Engineer: The target is a carrier domain-containing protein from Mycobacteriales: MTADAAVAERVRKLVYAMAPDPQGPAEDSQRLIEDLGFDSLRLMELTVVLERSFGLPRYKPEQLVGVRRVGEVIALVATALAAGEQS

The starting antibody Fv, numbered sequentially along each chain, is: VH: EVQLVQSGAEVKKPGASVKVSCKASGYNFIISMQHWVRQAPGQGLEWIGGILLLLDETKYRQKFQGRVTMTADTSTSTVYMELSSLRSEDTAVYYCAREAVYETSGGFALVVDVWGQGTLVTVSS VL: DVQVTQSPSSLSASVGDRVTITCRSSQSTEDPYVHTFLSWYLHKPGKAPQLLIYEISNRFSGVPDRFSGSGSGTDFTLTISSLQPEDFATYYCMQIVDSTLTFGQGTKVEIK

Co-folded model of the target and the binder:
């Protein structure tokens, strides 16, 4: 399993564990709000969990604008991890 | 309504262990970090450690490392703190507290906002 | 090893006085790579601690407006603009740094 695949798998597990309305097999195309039932508070709770799980810097709300699907959460985390490797 | 209800007072002898419970209601305690804080007579508030069930993570203040264990029972929404090898200095009121996420103008903040009623543990000969 | 130092350790004041308590931390709240947050609590004997101020200056629900918080970086202040008889208590600043909590040593406020 590649490092990118391991990151994606862990993000999927965390998103699904926090989803108010998890439905069917986890798919990267699922929408956080419409399909999984996230509201604004649960999305902020998700960012805390992701930051702690991956050792990421604190996200601001504007960084989450346009993040609507599970696949986009994976990309957000992967980008943050790549940026942090130089430190 | 968010509530944390703790087990009752305990009297222990030096060298024994104590296990204090904290039953959570009104929030998802699996995704929120739970903390334990104590206050010995004449002393300030002292953090013992915390547990975040979703990540299967515990974190303890170094002073308690090796003597404290935090666990949970998801079926009863209850977290536990067990302190072993008790000494008279461990006489204190023990509090559980939850950490929550609050919206702020700059994003969000972590806030320890709700506390249990406290559990007096007395360690005496 | 985060250190949080409160000043003063105790004070005596009369009803109506303005009270100022300071808190200094070894960990700046403005570090973008550290998850850190500063709060103030009131604690009375036999009661659980009560949240007053979260994230430096936000008043918790139900807290009277005579309580205010300010500060930045490493230096923070709790102000009680007009002390009331029910404000006799011990006050704590507390900082969350990542997943750990650090309390100041407390400030006991006594009513003359």
């Amino acid at each position: 399993m590649t490092a990118d695949a391991a990151v994606a798998e862990r993000v999927r597990k965390l998103v699904y564990a926090m989803a108010p309305d998890p439905q069917g097999p986890a798919e990267d195309s699922q929408r956080l709000i419409e399909d999984l039932g996230f509201d604004s508070l649960r999305l902020m709770e998700l960012t805390v969990v992701l930051e702690r799980s991956f050792g990421l810097p604190r996200y601001k709300p504007e960084q989450l604008v346009g993040v609507r699907r599970v696949g986009e959460v994976i990309a957000l985390v992967a980008t943050a991890l790549a940026a942090g490797e130089q430190s | 309504e968010v509530q944390l209800v703790q087990s009752g007072a305990e009297v222990k002898k030096p060298g024994a262990s104590v296990k204090v419970s904290c039953k959570a209601s009104g929030y998802n305690f699996i995704i929120s970090m739970q903390h334990w804080v104590r206050q010995a007579p004449g002393q300030g508030l002292e953090w013992i450690g915390g547990i975040l069930l979703l990540l299967d993570e515990t974190k303890y203040r170094q002073k308690f490392q090796g003597r404290v264990t935090m666990t949970a029972d998801t079926s009863t929404s209850t977290v536990y703190m067990e302190l072993s090898s008790l000494r008279s200095e461990d006489t204190a009121v023990y509090y559980c507290a939850r950490e929550a996420v609050y919206e702020t103008s700059g994003g969000f903040a972590l806030v320890v906002d709700v506390w249990g009623q406290g559990t007096l543990v007395t360690v005496s000969s | 090893d985060v250190q949080v130092t409160q000043s003063p350790s105790s004070l005596s004041a009369s009803v109506g006085d303005r009270v100022t308590i300071t808190c200094r931390s070894s960990q700046s709240t403005e570090d973008p790579y550290v998850h850190t947050f500063l709060s103030w609590y009131l604690h009375k004997p036999g009661k659980a601690p009560q949240l007053l101020i979260y994230e430096i200056s936000n008043r918790f629900s139900g807290v009277p407006d005579r309580f205010s918080g300010s500060g930045s970086g490493t230096d923070f202040t709790l102000t009680i603009s007009s002390l009331q008889p029910e404000d006799f208590a011990t006050y704590y600043c507390m900082q969350i740094v990542d997943s750990t909590l650090t309390f100041g040593q407390g400030t006991k406020v006594e009513i003359k």

Analyst: All the structures and binding effects discussed here are computed predictions, not measurements.

Engineer: How does VL D98E compare with the starting design?

Analyst: It probably binds about as well. Aspartate and glutamate both sit at the fringe of target R52, so the extra length in CDR-L3 adds no real interaction. The starting design remains the current lead.

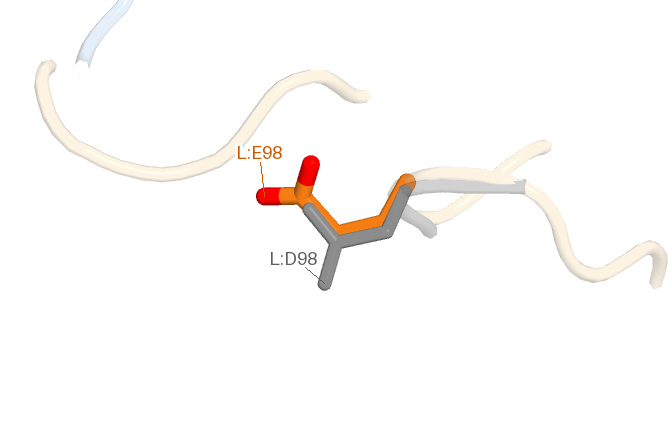
VL D98E, with no target residue near enough to draw; close-ups show the old side chain in gray, the new one in orange and any target residues in blue. In every panel, a dashed line is a polar contact in that particular model; the discussion ignores those that don't recur across predictions.

Engineer: Does VH E99S with VL H35L strengthen binding?

Analyst: No, predicted binding gets far weaker. VH E99 in CDR-H3 forms a salt bridge with target R52, whereas serine makes no lasting contact. VL H35 in CDR-L1 lies against target E51, P57 and R58 and hydrogen-bonds to E51 and the L56 backbone. Leucine cannot make those bonds and rests on target R52 instead. VH E57 picks up a salt bridge to that arginine, apparently too little compensation.

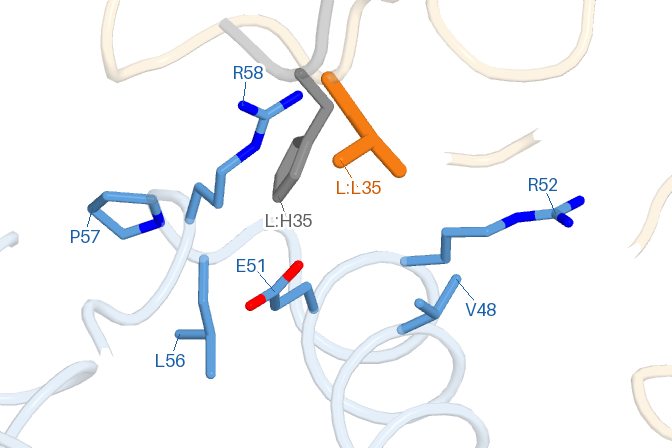
VL H35L with target V48, E51, R52, L56, P57 and R58.

Engineer: Tell me whether VH V101G raises binding.

Analyst: It doesn't; it lowers predicted binding. This CDR-H3 valine covers target M44, E45 and V48 along a helix, while glycine offers only a backbone hydrogen bond to E45. VH F108 gains contact with target L41 and E45 but loses its backbone bond to R58, and VH E103 leaves target M44. Removing the side chain probably leaves this surface poorly filled and may loosen the loop.

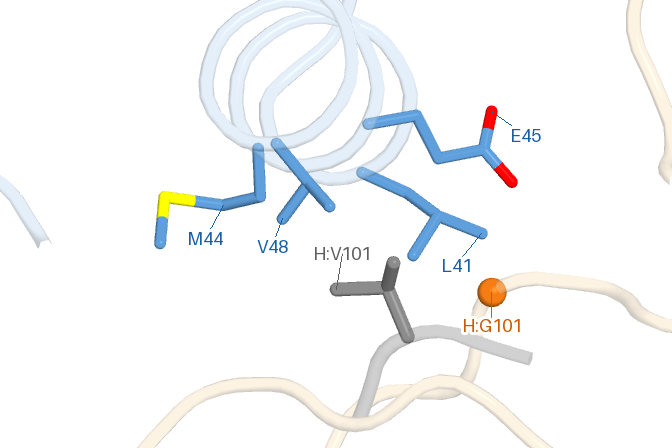
VH V101G with target L41, M44, E45 and V48.

Engineer: Does VH G106L help or hurt?

Analyst: Neither, by prediction. The CDR-H3 glycine only grazes target P61, and leucine finds no consistent partner. A hydrophobic side chain generally needs a surface to bury against before it contributes.

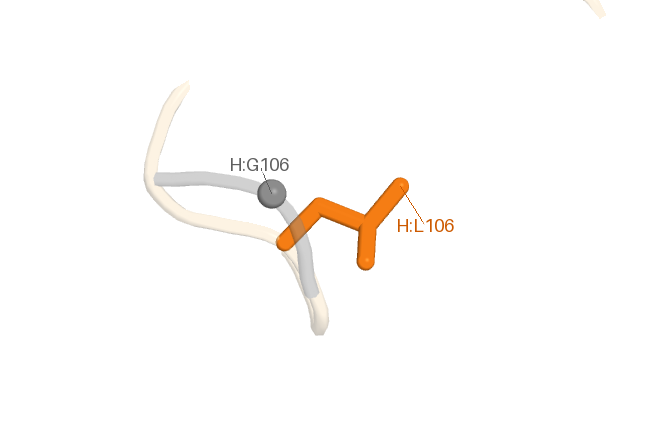
VH G106L, with no target residue close enough to show.

Engineer: Would VH E99Q be worth keeping?

Analyst: No, predicted binding declines sharply. Glutamine has nearly the shape of glutamate but lacks the charge that pairs with target R52. The variant cannot be placed reliably on the target, so its contacts are unknown. Together with the serine variant, it suggests that the negative charge matters here.

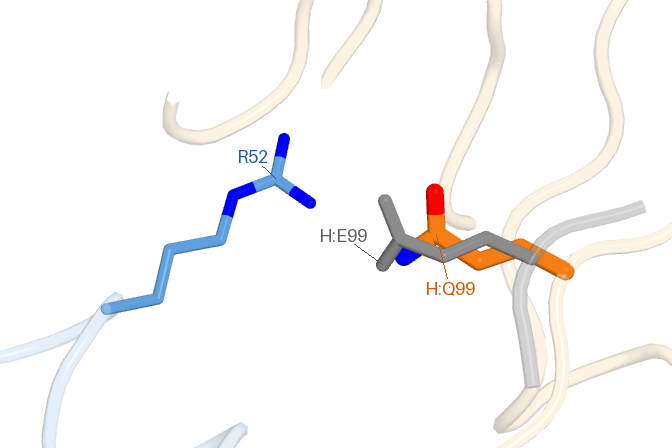
VH E99Q with target R52.

Engineer: What is the expected outcome of VH L52Y with VH G107L?

Analyst: Probably unchanged binding. In CDR-H2, tyrosine settles against target R52, which leucine only brushed. In CDR-H3, the new leucine skims target M44 and P61 as glycine did, and also R58. The added bulk brings no net benefit, so neither mutation is kept.

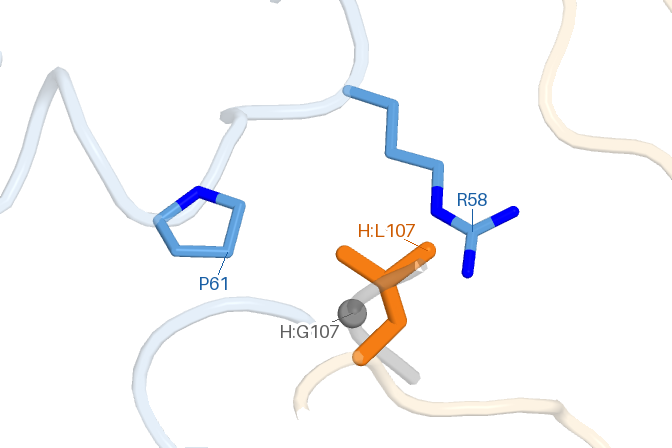
VH G107L with target R58 and P61.

Engineer: How does VH V101S with VH E103M compare with the current lead?

Analyst: It probably matches it. Serine gives up valine's contacts with target M44 and V48, but touches L41 and hydrogen-bonds to E45. Methionine spreads over target S40, L41 and M44, where glutamate met only M44. Nearby contacts rearrange too, with VH L110 leaving target V48, for example. Gains and losses may cancel, though the pair doesn't show what either mutation does alone.

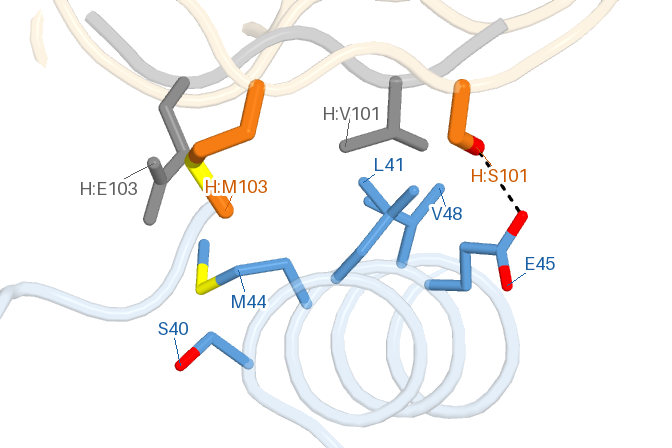
VH V101S and VH E103M with target S40, L41, M44, E45 and V48.

Engineer: Does VH L54M strengthen binding?

Analyst: No, modelled binding stays about the same. This CDR-H2 leucine occupies a hydrophobic patch formed by target L14, M18 and V49. Methionine keeps those contacts and reaches A17, while VH L55 adds target V49. The patch seems to accept either nonpolar side chain, and leucine stays.

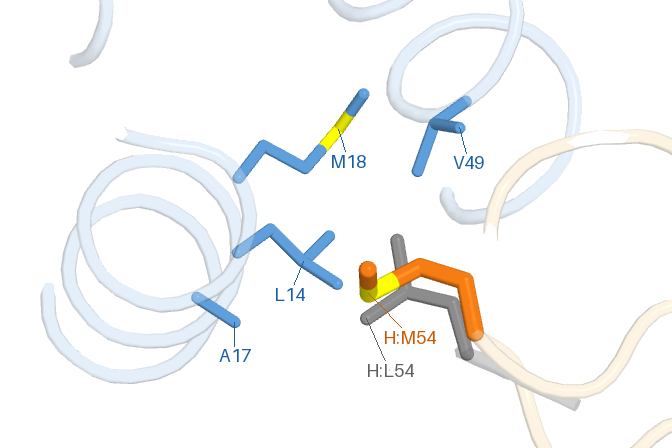
VH L54M with target L14, A17, M18 and V49.

Engineer: Tell me whether VL F37Y raises binding.

Analyst: It does in the prediction, and this variant becomes the current lead. Both CDR-L1 rings lie against target R58. Tyrosine adds a hydroxyl that could accept a hydrogen bond from arginine, but this variant's contacts show no such change and don't explain the gain.

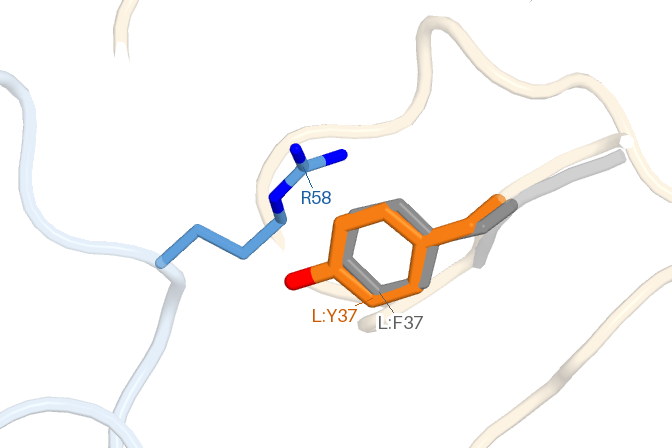
VL F37Y with target R58.

Engineer: On that background, does VH F108K help or hurt?

Analyst: It is predicted to help. In the current lead, this CDR-H3 phenylalanine rests on target M44, T47 and V48. Lysine keeps the V48 contact, hydrogen-bonds to T47 and forms a salt bridge with E51. Its hydrocarbon stem and charged tip probably suit a nonpolar surface bordered by an acid. The mutation joins VL F37Y in the current lead.

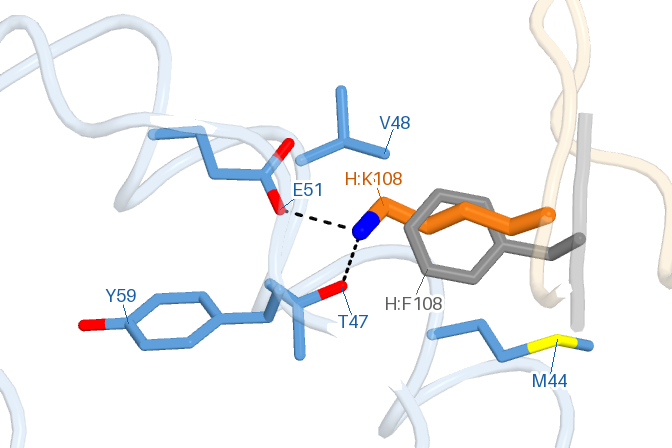
VH F108K with target M44, T47, V48, E51 and Y59.

Engineer: Would VH K108Y be worth adopting?

Analyst: Not especially; computed binding barely changes. Tyrosine lies against target V48, E51 and R58, trading lysine's salt bridge and T47 bond for a hydrogen bond to E51. Both side chains offer that glutamate a polar partner, which phenylalanine cannot, so this may matter more than positive charge itself. Lysine stays.

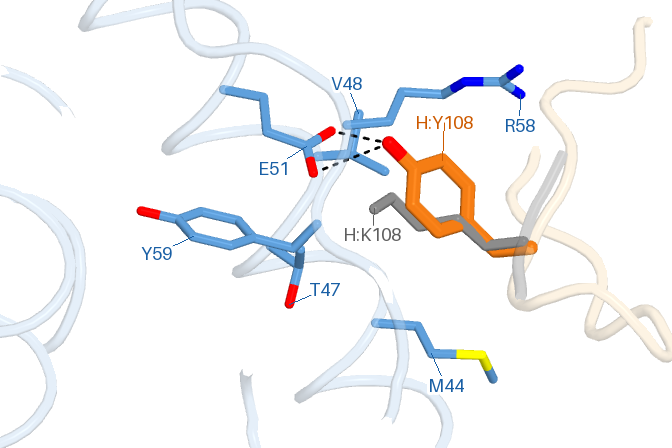
VH K108Y with target M44, T47, V48, E51, R58 and Y59.

Engineer: What should I expect from VL P32D?

Analyst: Probably unchanged binding. Proline and aspartate make the same backbone-to-backbone hydrogen bond from CDR-L1 to target R58. That bond needs no particular side chain, and the new acid forms no salt bridge.

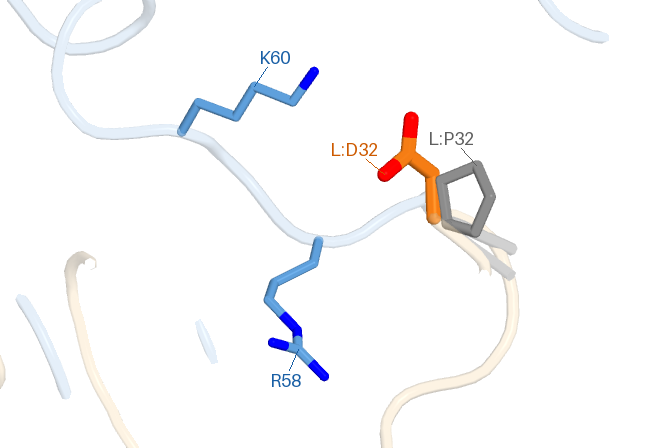
VL P32D with target R58 and K60.

Engineer: How does VH S32L with VL Y33N fare against the current lead?

Analyst: It probably outperforms it. The CDR-H1 serine has no stable contact, while leucine reaches target V48. In CDR-L1, asparagine gives up tyrosine's contact with target P57. In this comparison VH I31 also gains contact with target E45, and VH V101 leaves target V48. Leucine covering a hydrophobic valine is a plausible source of the gain, but neither mutation is assessed alone. Both enter the current lead.

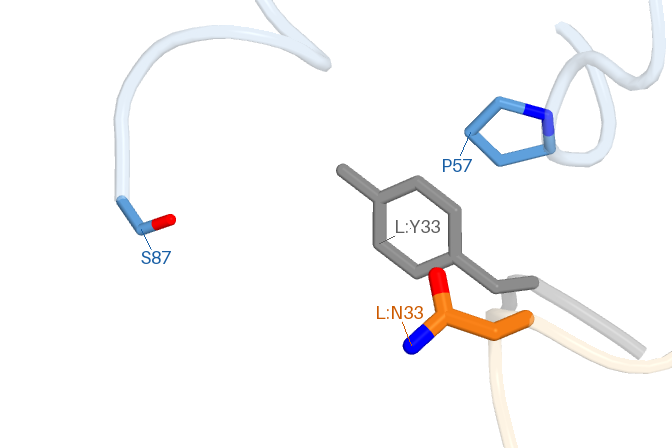
VL Y33N with target P57 and S87.

Engineer: Does VH L52V strengthen binding?

Analyst: No, predicted binding stays about level. Valine, like leucine, hardly reaches target R52. VH L55 loses contact with target S53, and VL E55 loses its salt bridge to target R58, without evident cost. Given the earlier tyrosine variant, VH position 52 seems tolerant of different sizes.

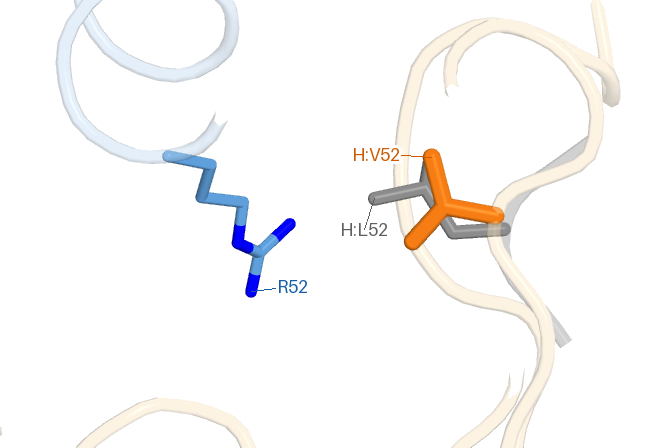
VH L52V with target R52.

Engineer: Tell me whether VL P32L raises binding.

Analyst: It doesn't; predicted binding is flat. In the current lead, the proline only brushes target P57. Leucine makes similarly faint contact with P57 and R58, probably burying too little surface to matter.

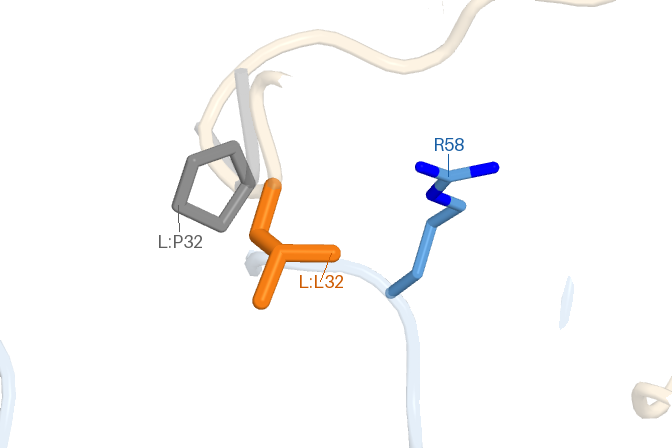
VL P32L with target R58.

Engineer: Does VH L32E with VL Y37W help or hurt?

Analyst: It hurts predicted binding badly. Glutamate replaces leucine's contact with target V48 with a negative charge near target E45. VL Y37, which in the current lead both touches and hydrogen-bonds to target R58, becomes a tryptophan that scarcely meets it. The salt bridge from VL E55 to that arginine also goes, although VL D31 and V34 gain backbone bonds to it. Charge repulsion and a poorly fitting ring could both contribute, in unknown shares.

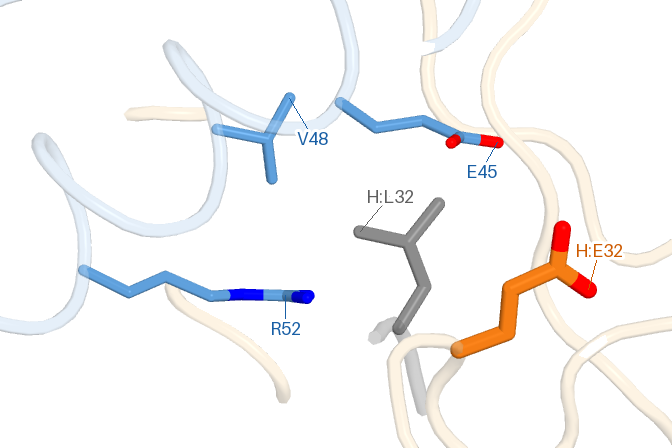
VH L32E with target E45, V48 and R52.

Engineer: Would VH L55F be worth keeping?

Analyst: No, modelled binding falls steeply. This CDR-H2 leucine fits among target L14, R52 and S53. Phenylalanine keeps L14 but lies toward R10 and K13 instead. Other contacts disappear as well: VH I31 with target R42, VH L32 with target V48, and VH L54 with target M18. The ring probably cannot fit leucine's space and unsettles the neighbouring loops.

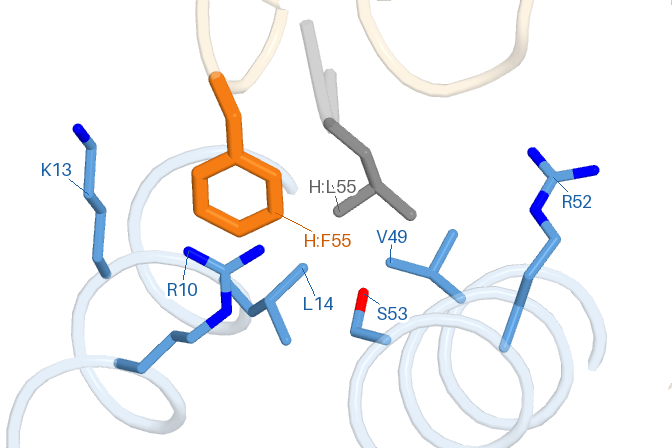
VH L55F with target R10, K13, L14, V49, R52 and S53.

Engineer: What is the expected outcome of VL P32S with VL H35N?

Analyst: Probably little change in binding. Serine stays at the edge of target P57, as proline does. Asparagine loses histidine's contact with target E51 but still lies against P57 and R58, hydrogen-bonding to the backbones of L56 and R58. VL T36 and D98 add backbone bonds to target R58 and R52, respectively. Unlike the earlier leucine, asparagine preserves hydrogen bonding to this target loop, which may be why it is tolerated. Neither mutation is kept.

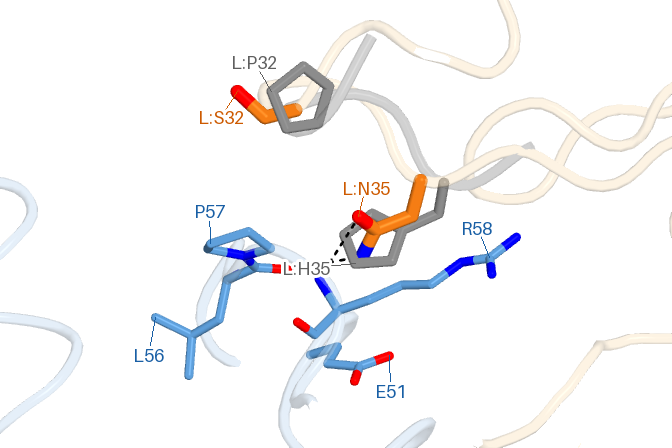
VL H35N and VL P32S with target E51, L56, P57 and R58.

Engineer: Which design is best overall?

Analyst: The current lead, carrying VH S32L and F108K with VL Y33N and F37Y. It is predicted to bind far better than the start, and its interface is modelled with confidence. Its sequence is: VH: EVQLVQSGAEVKKPGASVKVSCKASGYNFIILMQHWVRQAPGQGLEWIGGILLLLDETKYRQKFQGRVTMTADTSTSTVYMELSSLRSEDTAVYYCAREAVYETSGGKALVVDVWGQGTLVTVSS VL: DVQVTQSPSSLSASVGDRVTITCRSSQSTEDPNVHTYLSWYLHKPGKAPQLLIYEISNRFSGVPDRFSGSGSGTDFTLTISSLQPEDFATYYCMQIVDSTLTFGQGTKVEIK

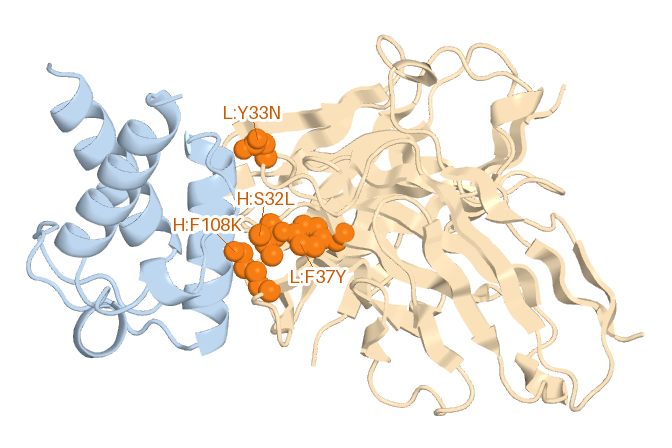
The whole final complex, with the target in pale blue, the binder in pale orange and side chains that differ from the start as orange spheres.

Engineer: What does this target want from a binder?

Analyst: The predictions favor nonpolar coverage of its helices, with polar partners for the charges alongside. VH I31, L54 and L55 cover the region around target L14 and M18, while VH L32, V101 and L110 cover the stretch from target M44 to V48. Leucine or methionine serves at VH 54, and leucine is preferred at VH 55.

For the charged residues, they favor glutamate at VH 99 facing target R52, and lysine or tyrosine at VH 108 facing target E51. The target loop from L56 to R58 suits tyrosine at VL 37 and a hydrogen-bonding histidine or asparagine at VL 35.

They argue against neutralizing VH E99, reducing VH V101 to glycine or placing phenylalanine at VH 55. An acid at VH 32, leucine at VL 35 and tryptophan at VL 37 are also suspect, though each appears only alongside another mutation. The substitutions at peripheral positions, namely VH 52, 106 and 107 and VL 32 and 98, leave predicted binding about where it is.